# Fitting a minibinder to a fungal HD domain-containing protein

How does a small protein grip a surface that is oily, polar and charged all at once? This site on a fungal HD domain-containing protein mixes hydrophobic side chains with acids, bases and exposed loop backbone. Covering the hydrophobic parts is generally favorable, but any polar group buried along the way needs a partner to replace the water it loses.

The target sequence: MSSTQLARELADSAVEREIDRFLLQANVRAPKPFDLASIHVPSSVAAENAVAYVKNHLEPSIFNHSNRVYYLGAAMVADYLPQWNFDLDTYFLTSIFHDIGISPDFQLKTPLSFEYWGGIHAREKLVEFGVSQFQADEVAEAIIRHTDMIDGKLRQNGVVLQMTTTLEVRGCNPQWFHSHTIDQIVKEFPRQGFKDVLLGP

The starting binder, 87 residues long: MISENVRKYLKYYFKKYGVPDDEIEELIEENKDIIEEYDSQGDYSFITDDFFEGNGILDSEQRKNFDRLFELFVLIFNKYLDRIKKR

Every structure here is predicted, and every verdict on binding is computed from those models rather than measured.

At the start, the binder's helix 3 lies against target residues 28–30 and 174–183, with further contacts from helix 1 and a loop. Each round makes one substitution in the binder and compares it with the baseline, the best design so far.

## 1. N78->I

Q: Binder N78, in helix 3, hydrogen-bonds to the backbone of target V28. How's binding affected by N78->I?

A: It isn't, really, in the prediction, and the baseline stays. Isoleucine only grazes V28, and binder Y17 also loses its contact with that residue. The hydrogen bond appears dispensable.

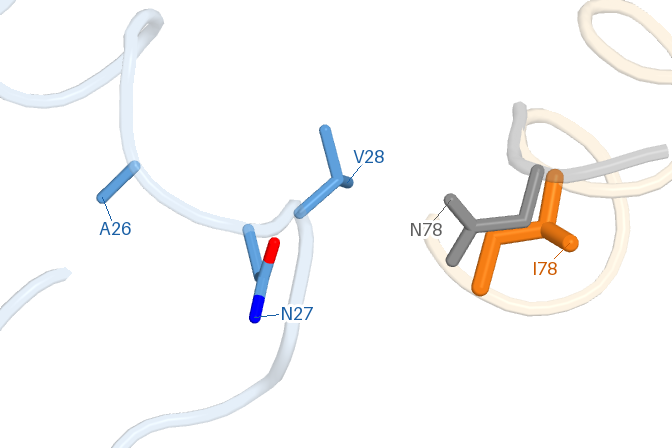
N78->I near target A26, N27 and V28, with the old side chain gray, the new one orange and target residues blue. Only one of the repeated predictions is pictured each time, with dashes for its possible hydrogen bonds; a bond that most other predictions lack is treated as absent in the text.

## 2. N55->V

Q: The binder's loop residue N55 shares a backbone-to-backbone hydrogen bond with target R170. Is binding preserved in the N55->V variant?

A: Preserved and improved, the model predicts, so V55 joins the baseline. Valine only brushes R170, and binder R63 now sits near the similarly charged target R191. These contacts don't explain the gain.

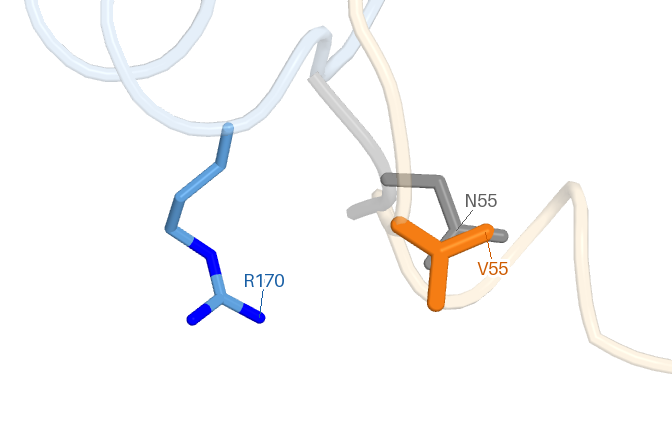
N55->V beside target R170.

## 3. Y17->R

Q: In this baseline, binder Y17 in helix 1 rests against target L24. Suppose Y17->R were introduced. What would happen to binding?

A: Little change is predicted, and tyrosine stays. Arginine keeps the L24 contact and hydrogen-bonds to its backbone, while binder L81 meets target V28. The cost of placing a charge beside hydrophobic residues may offset these additions.

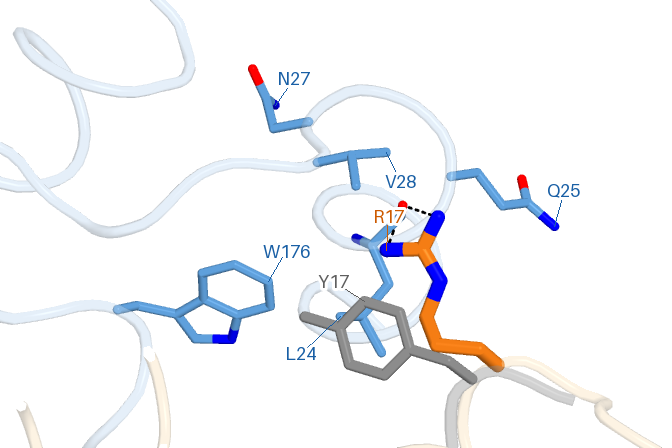
Y17->R among target L24, Q25, N27, V28 and W176.

## 4. E71->I

Q: Binder E71, in helix 3, makes only glancing contact with target A30. How does E71->I affect binding?

A: Very negatively, by the prediction, so E71 stays. Isoleucine is just as loosely engaged with A30. Binder R63, however, trades its salt bridge to target D183 for hydrogen bonds to the backbone of target P174 and F177. The harm may be indirect, since contacts at position 71 don't account for it.

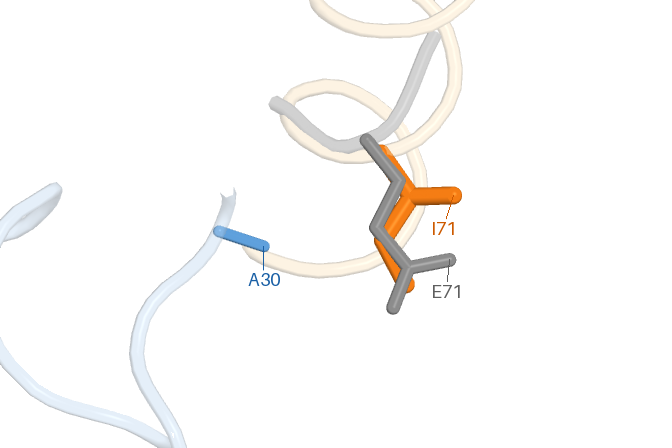
E71->I next to target A30.

## 5. Y17->F

Q: Binder Y17 still leans on target L24. Does the Y17->F variant preserve binding?

A: Yes, predicted binding improves, and F17 is carried forward. The ring now contacts target W176 as well as L24. Removing the hydroxyl probably suits this hydrophobic patch, an advantage that charged arginine would not offer.

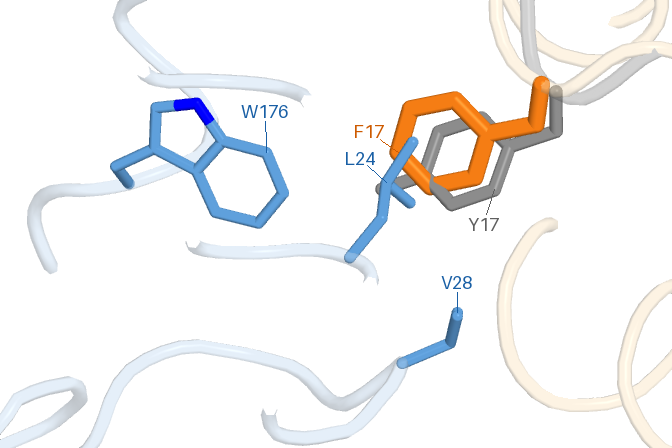
Y17->F with target L24, V28 and W176.

## 6. F77->L

Q: Binder F77, in helix 3, sits against target V28. What would F77->L do to binding?

A: Probably very little, the model suggests, and the baseline keeps F77. Leucine covers V28 too, so this contact seems to need only a hydrophobic surface, aromatic or otherwise.

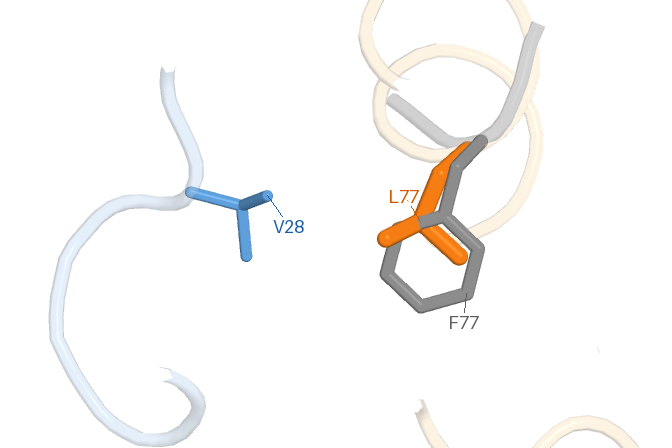
F77->L beside target V28.

## 7. D67->F

Q: Binder D67, in helix 3, nestles against target S179 and hydrogen-bonds to both its side chain and its backbone. How's binding affected by D67->F?

A: Predicted binding falls sharply, and D67 stays. The ring reaches target P31, Q175, F177 and S179, but the hydrogen bonds vanish and binder F70 loses touch with P31. Broader contact apparently cannot replace a polar partner for S179.

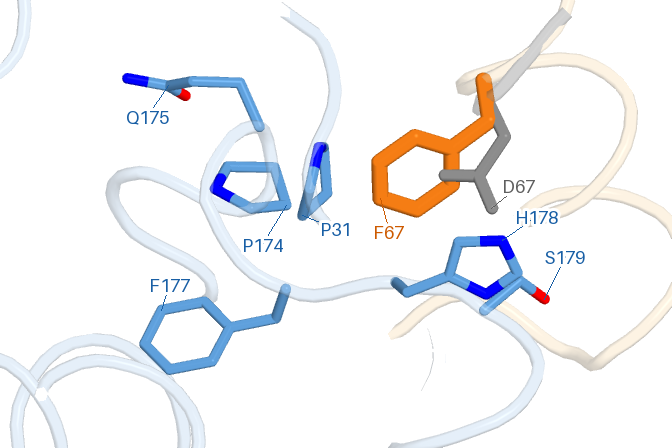
D67->F among target P31, Q175, F177 and S179.

## 8. V74->R

Q: Binder V74, in helix 3, tucks against target V28 and R29. Is binding preserved with V74->R?

A: No, it's predicted to be greatly reduced, so valine remains. Arginine touches the same residues, but the binder shifts, and its S60 and R63 lose their polar links to target D183. A long, positive side chain probably fits poorly here, especially beside R29.

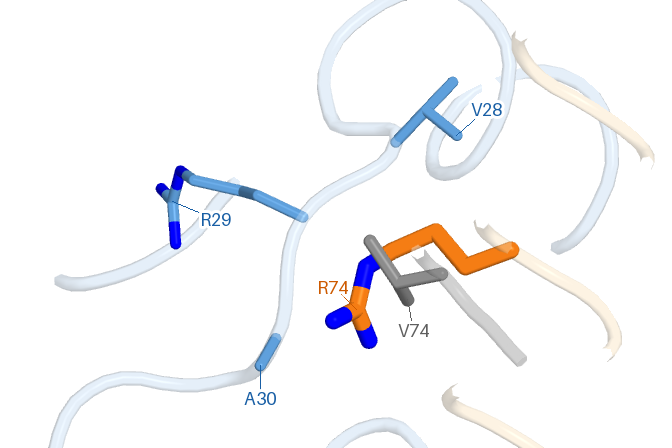
V74->R with target V28, R29 and A30.

## 9. G56->D

Q: The binder's loop residue G56 lightly brushes target R170 and G171. Suppose G56->D were made. How would binding respond?

A: The computed result is about the same, and glycine is kept. Aspartate finds no consistent partner on the target, suggesting that this position tolerates a side chain without benefiting from it.

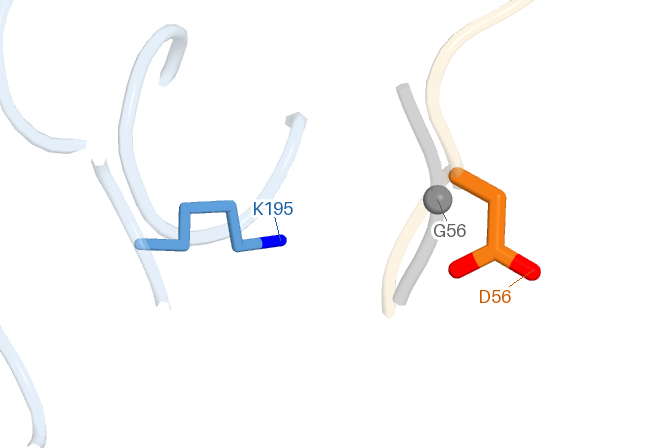
G56->D shown with target K195.

## 10. F70->K

Q: Binder F70, in helix 3, contacts target A30, P31 and Q175, bridging two stretches of the target chain. How does F70->K affect binding?

A: The prediction is far worse, and F70 stays. The model can no longer place the binder reliably, so there are no new contacts to interpret. Replacing the ring with a flexible, charged chain likely removes a central hydrophobic anchor.

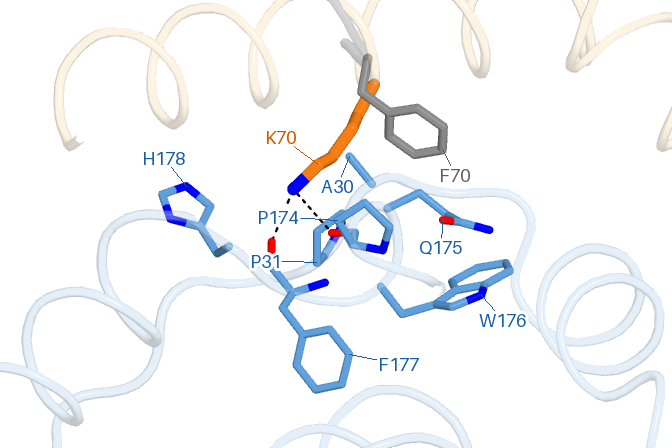
F70->K with target A30, P31 and residues P174 through H178.

## 11. K16->I

Q: Binder K16, in helix 1, forms a salt bridge with target D20. Does binding hold up in the K16->I variant?

A: No, modelled binding is reduced, and lysine is retained. Isoleucine makes no lasting contact with the target. Being shorter and uncharged, it cannot pair with D20, which probably explains the loss.

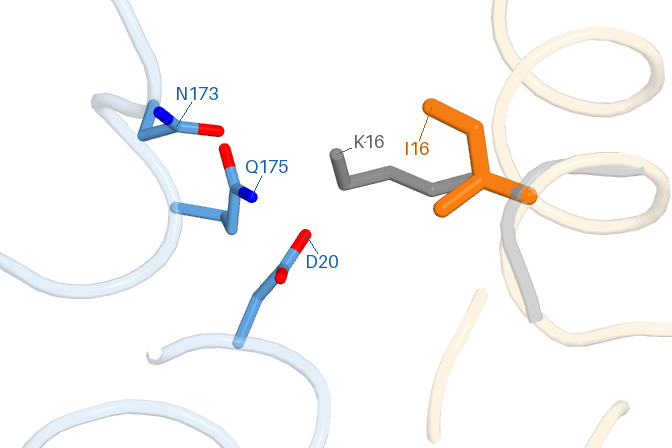
K16->I near target D20, N173 and Q175.

## 12. D67->N

Q: Binder D67 holds target S179 through side-chain and backbone hydrogen bonds. What would happen to binding with D67->N?

A: Hardly any change is expected, so the baseline stands. Asparagine keeps those bonds, adds one to the backbone of target F177 and touches target H178, while binder F70 reaches target W176. Together with round 7, this suggests that hydrogen bonding matters more here than negative charge.

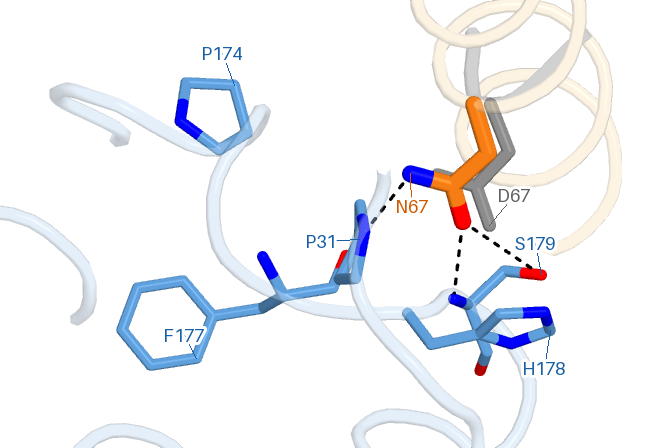
D67->N among target P31, P174, F177, H178 and S179.

## 13. F66->Y

Q: Binder F66, in helix 3, lies against target P174 and Q175. How's binding affected by F66->Y?

A: Negatively, and by a large predicted margin, so F66 stays. Tyrosine keeps both contacts and even hydrogen-bonds to Q175, but binder D67 sits less snugly against target S179. The hydroxyl may crowd a tight spot, or cost more to strip of water than its new bond repays.

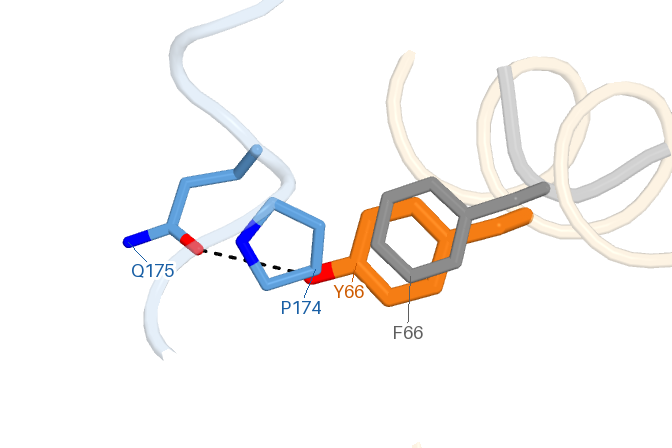
F66->Y beside target P174 and Q175.

## 14. Y13->L

Q: Binder Y13, in helix 1, presses against target Q175 and hydrogen-bonds to it. Is binding preserved after Y13->L?

A: No, it's much weaker in the prediction, and tyrosine remains. Leucine has no stable target contact, although binder F70 gains one with target W176. Engaging Q175 from here likely depends on tyrosine's reach, its hydroxyl or both.

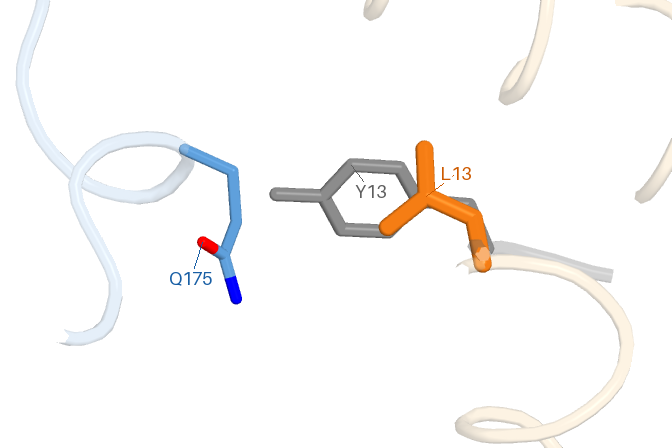
Y13->L near target Q175.

## 15. F77->Y

Q: Binder F77 covers target V28. Suppose F77->Y were introduced. What would become of binding?

A: It would stay much the same, by the computation, and the baseline is unchanged. Tyrosine rests on V28 just as phenylalanine and leucine do. Unlike position 66, this spot seems to have room for a hydroxyl.

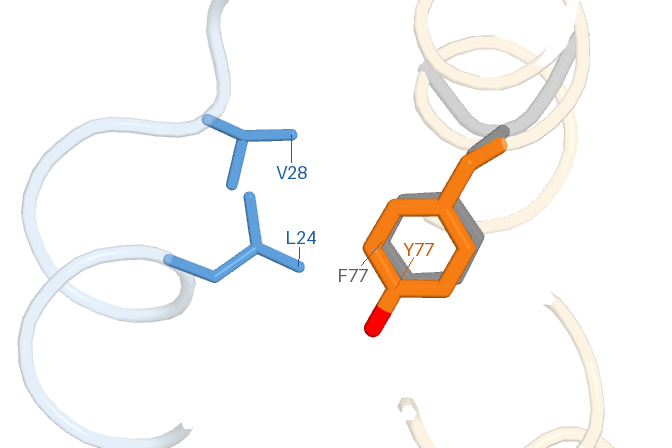
F77->Y with target L24 and V28.

## 16. K64->S

Q: Binder K64, in helix 3, only skims target S179 and D183. How does K64->S affect binding?

A: Negatively, the model predicts, so K64 stays. Serine keeps a faint contact with S179 but no longer reaches D183. Lysine may supply a longer-range attraction to that acid, or support the helix better than serine. The contacts alone don't settle it.

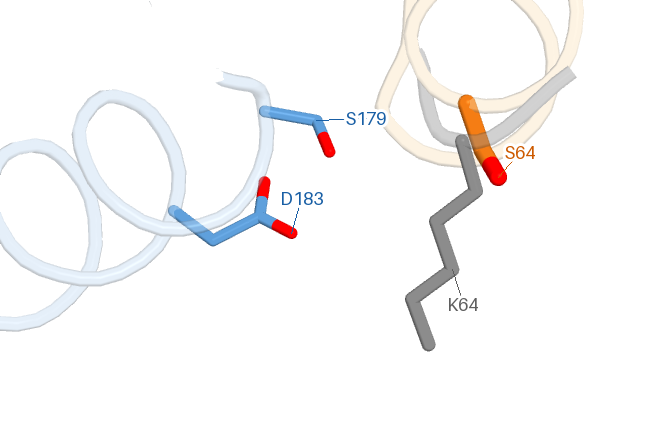
K64->S near target S179 and D183.

## 17. R63->M

Q: Binder R63, in helix 3, lies against target S179 and I182 and forms a salt bridge with target D183, close to the positive target R191. Is binding preserved in the R63->M variant?

A: Preserved and improved in the prediction, so M63 enters the baseline. Methionine keeps the S179 and I182 contacts and adds target P174. Hydrophobic packing and relief from charge repulsion probably outweigh the lost salt bridge.

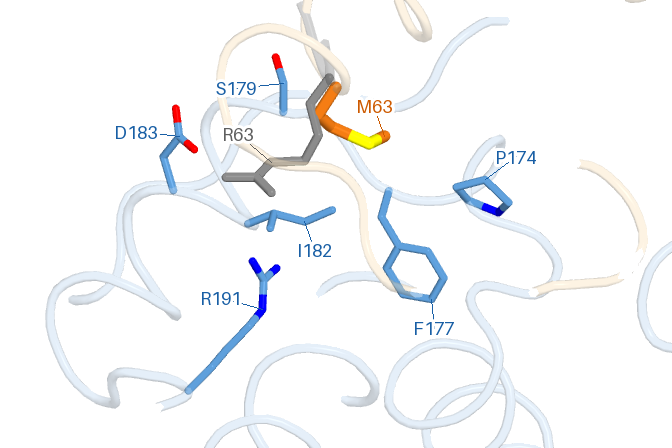
R63->M among target P174, S179, I182, D183 and R191.

## What this target wants from a binder

The best design carries N55->V + Y17->F + R63->M and is predicted to bind far better than the starting binder, with a confidently modelled interface.

Its sequence: MISENVRKYLKYYFKKFGVPDDEIEELIEENKDIIEEYDSQGDYSFITDDFFEGVGILDSEQMKNFDRLFELFVLIFNKYLDRIKKR

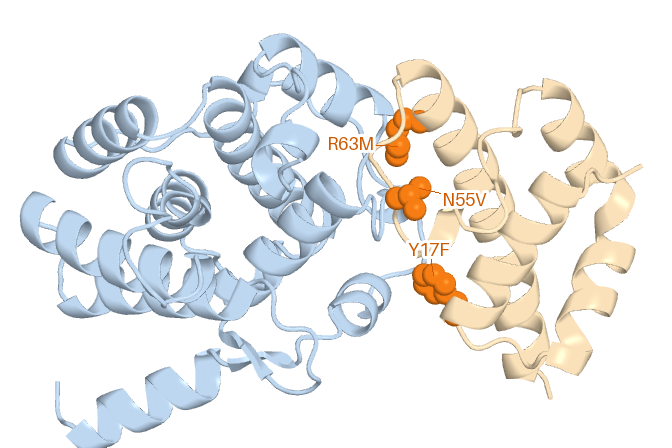
The final complex, with the target pale blue, the binder pale orange and the side chains from N55->V + Y17->F + R63->M as orange spheres.

The predictions favor an aromatic core around target Q175, formed by binder Y13, F66 and F70, with the phenylalanines also covering target P174, A30 and P31. Beside it, they favor nonpolar side chains: phenylalanine at binder position 17 against target L24 and W176, methionine at 63 against target P174 and I182, and compact valine at 74 against target V28 and R29. Valine is also preferred at binder position 55, for unclear reasons.

Polar residues have specific places. The models favor aspartate or asparagine at binder position 67 to hydrogen-bond with target S179, and lysine at 16 to pair with target D20. They also favor keeping binder K64 and E71, despite their sparse contacts. Binder positions 56, 77 and 78 tolerate the substitutions tried.

The changes to avoid, by these predictions, are long positive side chains at binder positions 70 and 74, a hydroxyl on the ring at 66, and hydrophobic replacements that break the polar contacts at 13, 16 and 67.